# Designing an antibody Fv against a Telluribacter UvrB/UvrC motif-containing protein

The target, a UvrB/UvrC motif-containing protein from Telluribacter: MYEYPFEVYTCIVDGTPDNYLCYQLAVALEKEQFELAAYIRDTISQRQQSFEKRVGSCEEEGELIK

The starting Fv, numbered sequentially along each chain: VH: QVKLQQSGAEFVKAGASVKLSCKTSGYSFTILFIHWVKQSPGQGLEWIGEINSRNGKTNYNQKFKGKATLTVDKSSSTAYMHLNSLTSEDSAVYYCTSFFSSSASWGQGTTVTVSS VL: DIELTQSPLSLPVSLGDQASISCTSSQSLVFNPLITLLHWYLQKPGQSPKLLIYTASNRASGVPDRFSGSGSGTDFTLKISRVEAADLGIYFCSQNLDDTSTFGGGTKLEIK

Predicted starting complex, target first:
């Protein structure tokens, strides 16, 4: 359940530095906010892919960087 | 679970340098931020700095700038901390640690003993 | 730097007691509406610290529910509802806001 429109949460995630996204993902999963957790996981993955064209980043499942 | 294995104890003379290692396993190394923490005898914990294991970008506690240098080697999944110009005040246990997947892993610690 | 002040420095208990440990920050630790960057660790003698609570109130994996964290932007509490022998040791709070991290001075949980 979300207290605000979903776009508020995605805006916050979009502005979050890489070193804190893992905390936000863990909290979203603990709260069973699975749509937000999926958005955060996608954000990590997208930043990893863009960063890998130049440099690296954080990912929970490690799917793209091995 | 991320596992962090640290290098063995160091016994060195004042003025020397030491390079400590922290080898990771259990998850992709490049998704981790590795932090280093000092614990002096009878003292609390002091954060030294962090390194992004993917790109090597660092942040340091101002107190440790010039003393500590953090690096990574992605091919060996290992983070390193170099301590220079050692004094007796550098004698401590040094930990590496990382948070991922609702948990934190800590290395077992490396004891550095600096003799005069 | 953000300073963390813990109290008490030593907390003698009997097994089965409730314990309560305080951590006060010199600045708000709210990073954004989703997370507050305050964490709790337990260090037993001869061991590395172990994470108990992350982001003020969330238990780390495998941590029993008798541990609970709470708090506002500057004042935080760790509660242990029923102390067991395995809970004895030194408790640290930590924060990692603003590109730096600091630790509280520690609270030793020990038998009366």
């Amino acid at each position: 359940m979300y207290e605000y429109p979903f776009e508020v949460y995605t805006c916050i995630v979009d502005g979050t530095p890489d070193n804190y996204l893992c905390y936000q993902l863990a909290v979203a999963l603990e709260k069973e906010q699975f749509e937000l957790a999926a958005y955060i996981r996608d954000t990590i993955s997208q930043r990893q892919q863009s960063f890998e064209k130049r440099v690296g980043s954080c990912e929970e499942e490690g799917e793209l960087i091995k | 679970q991320v596992k962090l294995q640290q290098s063995g104890a160091e016994f060195v003379k004042a003025g020397a340098s030491v390079k400590l290692s922290c080898k990771t396993s259990g998850y992709s190394f490049t998704i981790l931020f590795i932090h280093w923490v000092k614990q002096s005898p009878g003292q609390g914990l002091e954060w030294i700095g962090e390194i992004n294991s993917r790109n090597g970008k660092t942040n340091y506690n101002q107190k440790f700038k010039g003393k500590a240098t953090l690096t990574v080697d992605k091919s060996s999944s290992t983070a390193y901390m170099h301590l220079n110009s050692l004094t007796s005040e550098d004698s401590a246990v040094y930990y590496c640690t990382s948070f991922f997947s609702s948990s934190a892993s800590w290395g077992q610690g490396t004891t550095v003993t600096v003799s005069s | 730097d953000i300073e963390l002040t813990q109290s008490p420095l030593s907390l003698p208990v009997s097994l089965g007691d409730q314990a309560s440990i305080s951590c006060t920050s010199s600045q708000s630790l709210v990073f954004n509406p989703l997370i507050t960057l305050l964490h709790w660790y337990l260090q037993k003698p001869g061991q590395s610290p172990k994470l108990l609570i992350y982001t003020a109130s969330n238990r780390a994996s495998g941590v029993p529910d008798r541990f609970s964290g709470s708090g506002s932007g500057t004042d935080f509490t760790l509660k242990i509802s029923r102390v067991e022998a395995a809970d004895l040791g030194i408790y640290f709070c930590s924060q990692n806001l603003d590109d730096t991290s600091t630790f509280g001075g520690g609270t030793k949980l020990e038998i009366k």

Nothing here is measured in a lab: structures and outcomes alike are computed predictions.

## CDR-H3 and the VL contact face

Is swapping VH Ser102 to Gln predicted to enhance affinity, reduce it or be neutral?

Reduce it sharply. The serine only grazes target Ala26, and with glutamine no reliable pose emerges. The longer side chain may lack room, so the starting design remains the current lead.

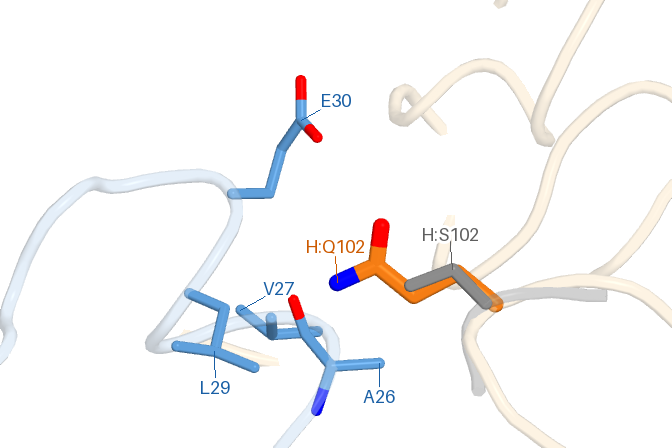
VH Ser102 to Gln overlaid on the earlier pose near target Ala26 and Glu30, with the old side chain gray, the new one orange and target residues blue. These views use one predicted model apiece and draw its polar contacts as dashes; a bond that most other predictions lack is treated as absent in the text.

Should I expect VL Asn32 to Ile with VL Tyr54 to Trp to leave binding intact, or change it?

Expect a change, much for the worse. Asn32 lies against target Ile12, and framework residue Tyr54 against target Ala26. The variant has no dependable pose, and either swap could be responsible.

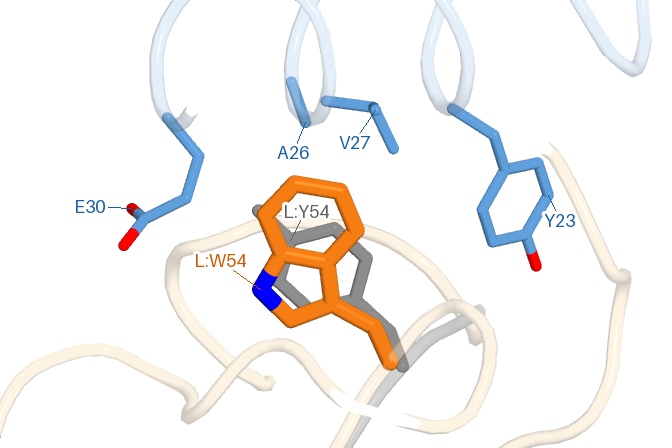
VL Tyr54 to Trp overlaid on the earlier pose near target Ala26 and Glu30.

Would VH Phe99 to Thr with VL Ile35 to Val tighten or loosen the modelled grip?

Loosen it greatly. Both original residues rest on target Tyr23, and Ile35 also meets target Gln24. Shrinking both plausibly strips nonpolar cover from this helix, though the model cannot place the variant with confidence.

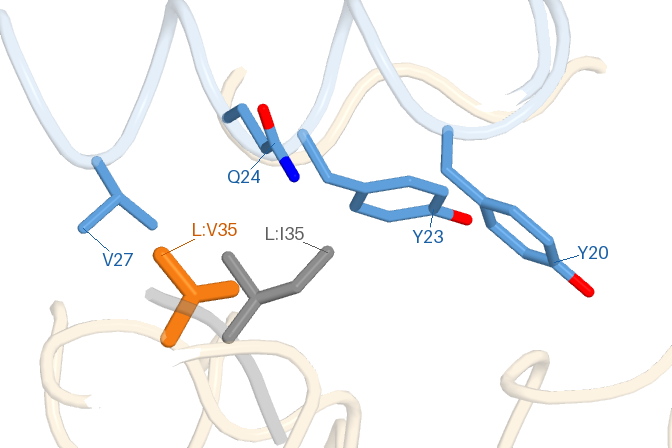
VL Ile35 to Val overlaid on the earlier pose near target Tyr23 and Gln24.

## The target's Asp18 loop and adjoining helix

Does VH Asn52 to Tyr with VL Leu97 to Ile make the binder stick better?

Yes, predicted binding improves, and this variant becomes the current lead. Asn52 has no steady contact, whereas the larger tyrosine reaches target Asp18. Leu97 only brushes target Tyr20, while Ile97 makes a backbone hydrogen bond to it. The pose also shifts, and VH Arg54 gains a hydrogen bond to the backbone of target Arg47, so neither swap can take sole credit.

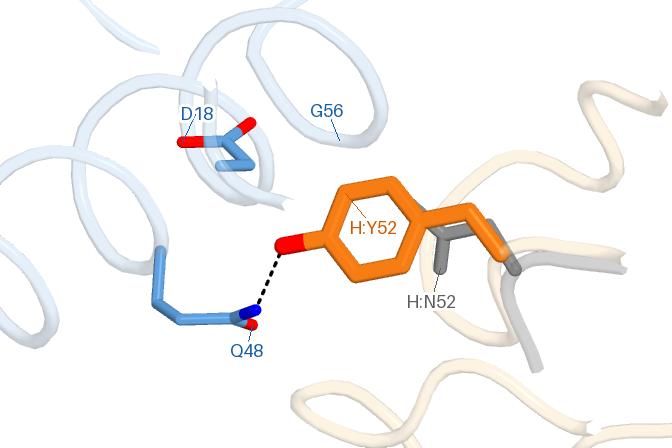
VH Asn52 to Tyr with target Asp18 and Gln48.

How should VH Phe99 to Tyr be classed: enhancing, reducing or neutral?

As strongly reducing, by prediction. In the current lead, Phe99 nestles against target Cys22, Tyr23 and Ala26. Tyrosine adds only a hydroxyl, yet the pose becomes uncertain, suggesting a snug site with little tolerance for a polar tip.

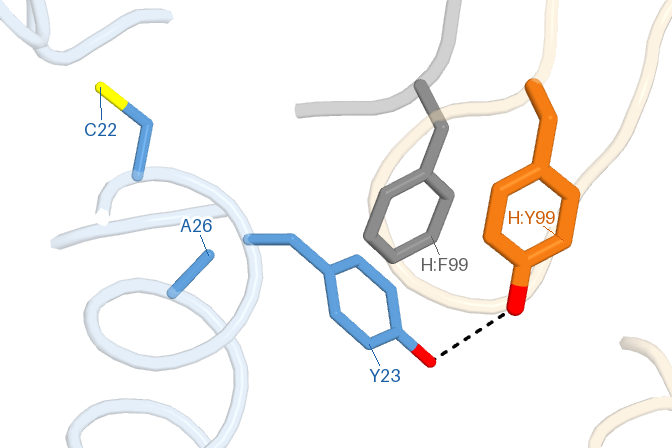
VH Phe99 to Tyr with target Cys22, Tyr23 and Ala26.

Should I expect binding to survive VH Phe99 to Leu unchanged?

No, expect it to be far weaker. Leucine stays nonpolar but gives no trustworthy pose. Together with the tyrosine result, this suggests that the same three target residues favor a flat, unsubstituted ring.

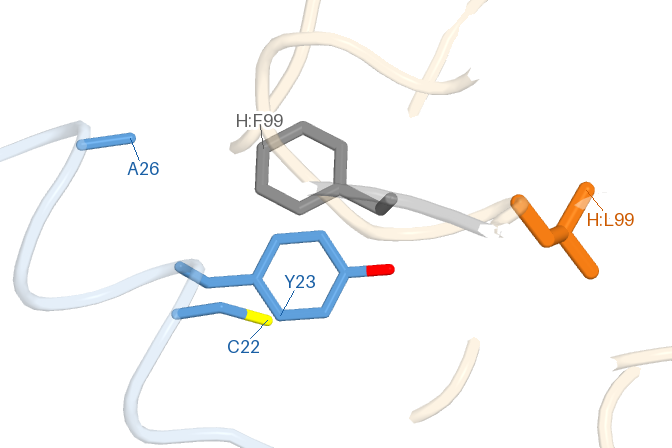
VH Phe99 to Leu overlaid on the earlier pose near target Cys22, Tyr23 and Ala26.

## The edges of the interface

Would VL Asn58 to Trp tighten the hold on the target or loosen it?

Tighten it greatly, the model predicts, and the swap joins the current lead. Asparagine scarcely reaches target Val27 and Glu30, while tryptophan lies across both and Lys31. Its broad ring probably covers the valine and the carbon stretches of the two charged side chains. VL Tyr54 also gains a hydrogen bond to target Glu30.

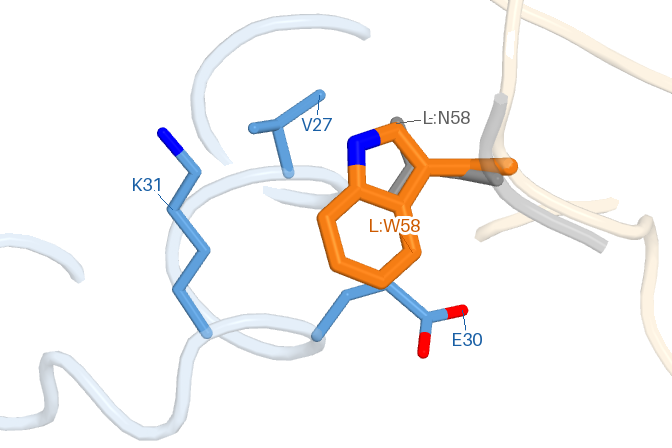
VL Asn58 to Trp with target Val27, Glu30 and Lys31.

Does the binder stick better with VL Pro33 to Gly and VL Leu34 to Phe?

No, predicted binding is much worse. Pro33 touches target Ile12, and Leu34 touches target Tyr9, Ile12 and Gln24. No reliable pose remains. Glycine may slacken CDR-L1 or phenylalanine may crowd it, but the pair cannot separate these explanations.

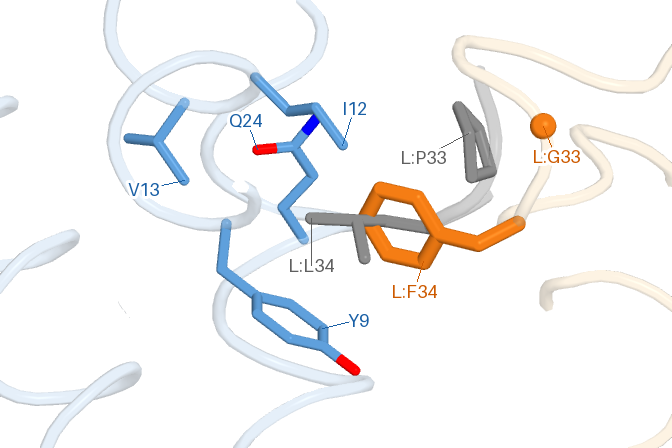
VL Pro33 to Gly and Leu34 to Phe overlaid on the earlier pose near target Tyr9, Ile12 and Gln24.

Is VH Arg54 to Phe affinity-enhancing, affinity-reducing or neutral?

Enhancing, as computed, so it enters the current lead. Arginine lies against target Gln48 and Phe51, and phenylalanine keeps both while adding Glu52. The starting design's salt bridge to Glu52 is already absent before this swap, and a ring may simply suit target Phe51 better. Elsewhere, VL Ile35 gains target Val27, while VH Phe100 loses target Cys22 and VL Leu34 loses target Gln24.

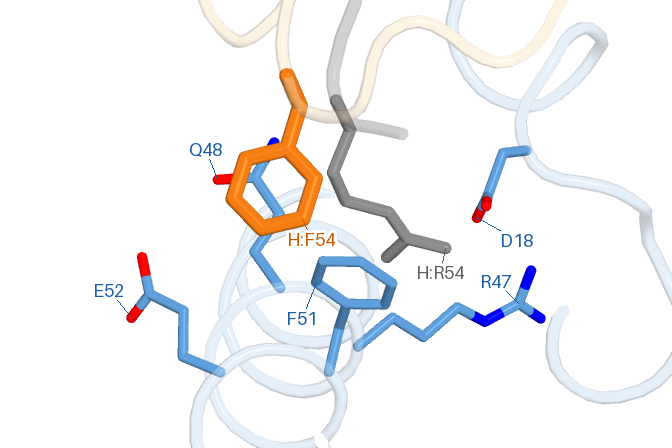
VH Arg54 to Phe with target Gln48, Phe51 and Glu52.

## Around target Asn19, Tyr20 and the Tyr23 helix

Should I expect VH Thr30 to Glu with VL Asp99 to Tyr to alter binding?

No, expect it to stay about the same, and neither swap is kept. VH position 30 retains its backbone hydrogen bond to target Gln48, as VL position 99 does to target Tyr20. The tyrosine trades aspartate's hydrogen bond to target Asn19 for packing against target Pro17 and Asn19, perhaps an even exchange.

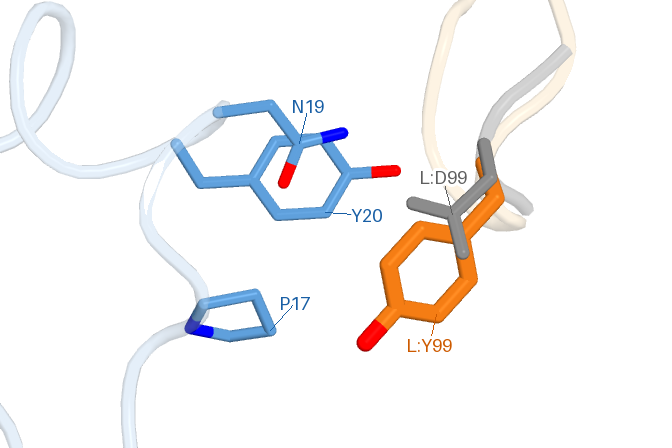
VL Asp99 to Tyr with target Pro17, Asn19 and Tyr20.

Would VH Phe100 to Met tighten or loosen the grip?

Neither, likely, according to the model. Phenylalanine touches target Leu25, whereas methionine touches target Cys22, and VL Ile35 loses target Val27. One sizable nonpolar side chain seems to stand in for another, and the current lead keeps Phe100.

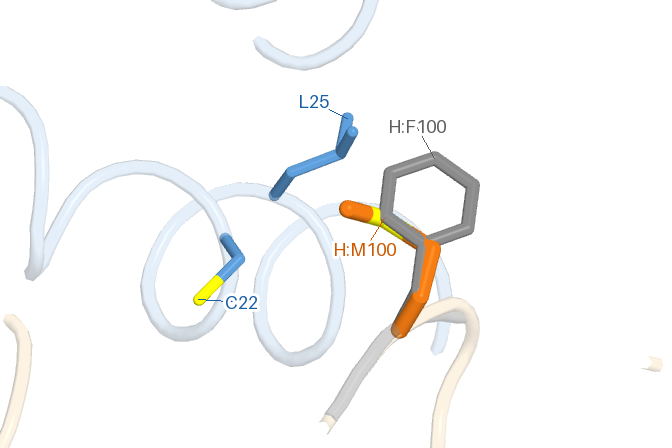
VH Phe100 to Met with target Cys22 and Leu25.

Does VL Leu37 to Lys help the binder stick?

No, it makes predicted binding far worse. Leucine sits against the rings of target Tyr20 and Tyr23, while the lysine variant has no credible pose. Burying a charge there is probably costly.

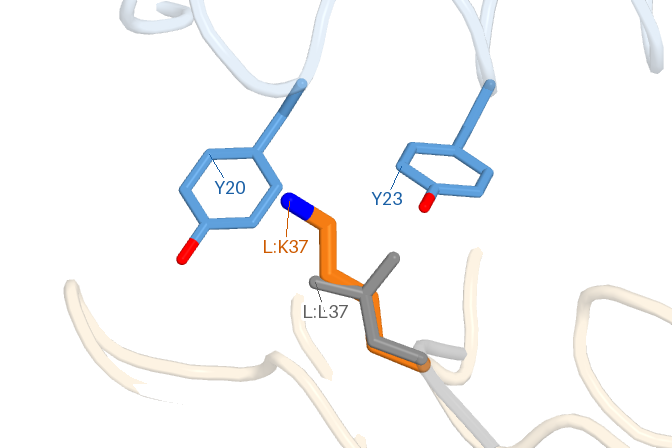
VL Leu37 to Lys overlaid on the earlier pose near target Tyr20 and Tyr23.

Which class fits VH Ser102 to Thr: enhancing, reducing or neutral?

Neutral, by prediction, and it is not carried forward. Threonine turns serine's glancing contacts with target Ala26 and Glu30 into packing. VL Tyr54 also packs against target Glu30, but VL Ile35 loses target Val27. The site appears to accept an extra methyl, though the earlier glutamine result argues against a long side chain.

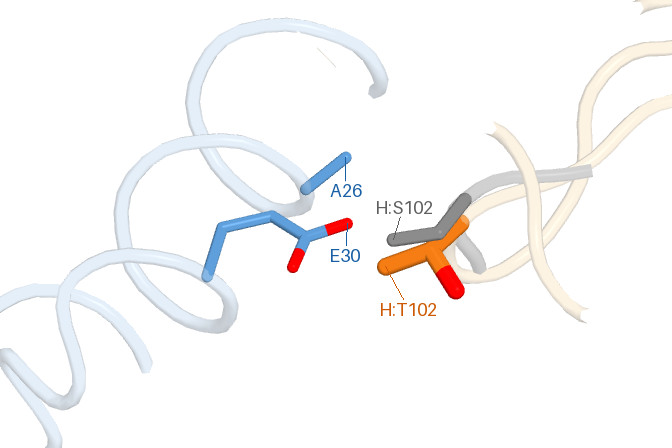
VH Ser102 to Thr with target Ala26 and Glu30.

## The VH loops and CDR-L1

Should I expect VH Glu50 to Ile to preserve binding or change it?

Expect a change for the worse. Glutamate hydrogen-bonds to target Asn19, which isoleucine's side chain cannot do, and it finds no steady contact. VH Tyr52 moves onto target Asn19, losing target Asp18 and a hydrogen bond to target Gln48. VH Phe54 also loses target Glu52, although VL Leu34 regains target Gln24. Glu50 thus seems to help position its neighbors.

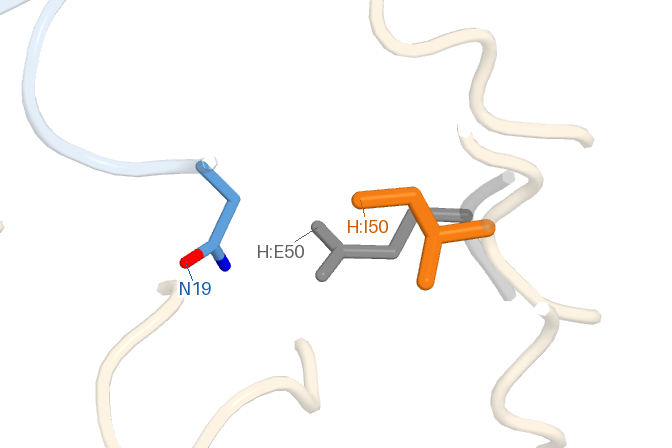
VH Glu50 to Ile with target Asn19.

Would VH Phe100 to Gly with VL Leu34 to Tyr tighten or loosen the modelled hold?

Loosen it severely, leaving the pose unresolved. Glycine removes the side chain that meets target Leu25, and tyrosine adds bulk where leucine meets target Tyr9 and Ile12. Either could account for the drop.

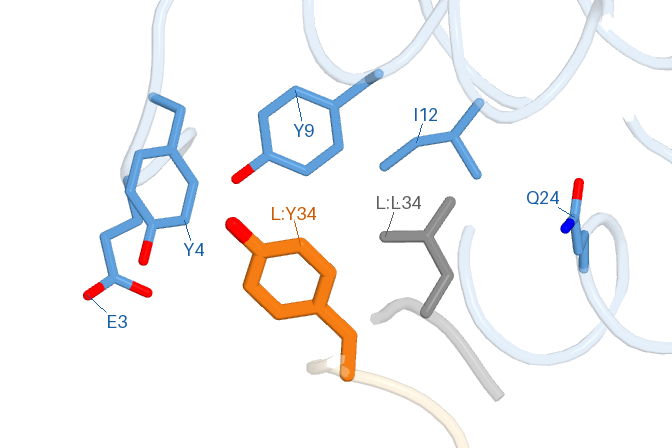
VL Leu34 to Tyr overlaid on the earlier pose near target Tyr9, Ile12 and Gln24.

Does VH Phe99 to Leu, now made in the current lead with VL Trp58 and VH Phe54, make the binder stick better?

No, predicted binding again falls steeply. This time a shifted pose emerges, in which a backbone hydrogen bond to target Tyr23 replaces the ring's packing on Cys22, Tyr23 and Ala26. VH Glu50 and VL Asp99 lose their hydrogen bonds to target Asn19, and VL Ile35 loses target Val27. New contacts from VL Leu34 to target Gln24 and a hydrogen bond from VL His39 to target Tyr23 apparently do not compensate.

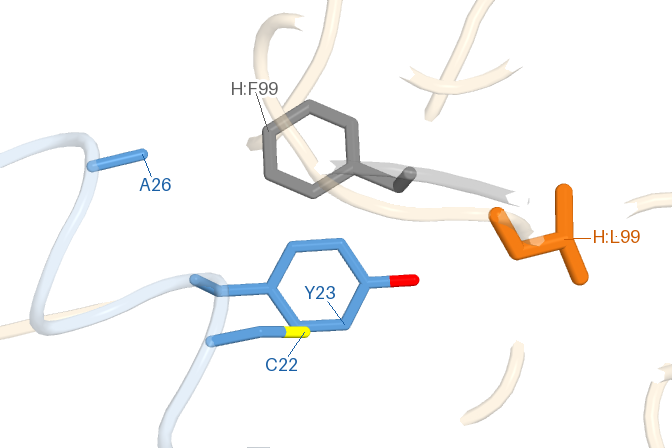
VH Phe99 to Leu with target Cys22, Tyr23 and Ala26.

## The whole interface

The best design overall carries VH Asn52 to Tyr, VH Arg54 to Phe, VL Asn58 to Trp and VL Leu97 to Ile. It has a confidently modelled interface and is predicted to bind far better than the start.

Its sequence: VH: QVKLQQSGAEFVKAGASVKLSCKTSGYSFTILFIHWVKQSPGQGLEWIGEIYSFNGKTNYNQKFKGKATLTVDKSSSTAYMHLNSLTSEDSAVYYCTSFFSSSASWGQGTTVTVSS VL: DIELTQSPLSLPVSLGDQASISCTSSQSLVFNPLITLLHWYLQKPGQSPKLLIYTASWRASGVPDRFSGSGSGTDFTLKISRVEAADLGIYFCSQNIDDTSTFGGGTKLEIK

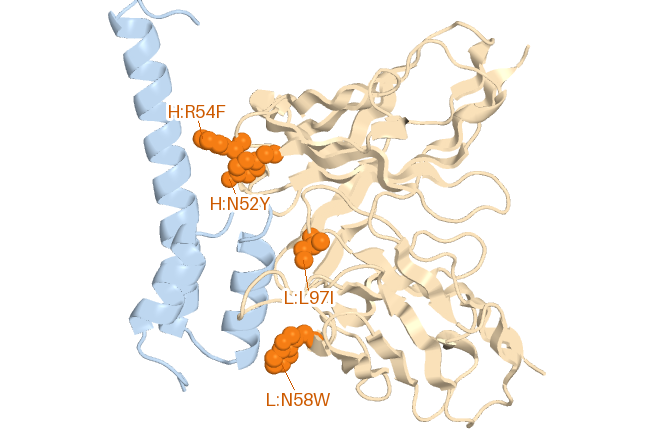
The final complex, with the target pale blue, the binder pale orange and side chains that differ from the start as orange spheres.

The predictions favor close nonpolar packing around target Tyr20, Cys22, Tyr23 and Ala26, with phenylalanine at VH 99 and leucine at VL 37. At the edges they favor aromatic rings: VL Trp58 over target Glu30 and Lys31, and VH Phe54 against target Phe51. They also favor VH Glu50 as a hydrogen-bond partner for target Asn19, and VH Tyr52 and VL Ile97 as a pair. VH 100 accepts phenylalanine or methionine, and VH 102 serine or threonine.

They argue against tyrosine or leucine at VH 99, lysine at VL 37, isoleucine at VH 50 and glutamine at VH 102. The CDR-L1 stretch from VL 32 to 35 also looks safest left alone, although its swaps are only tested alongside others.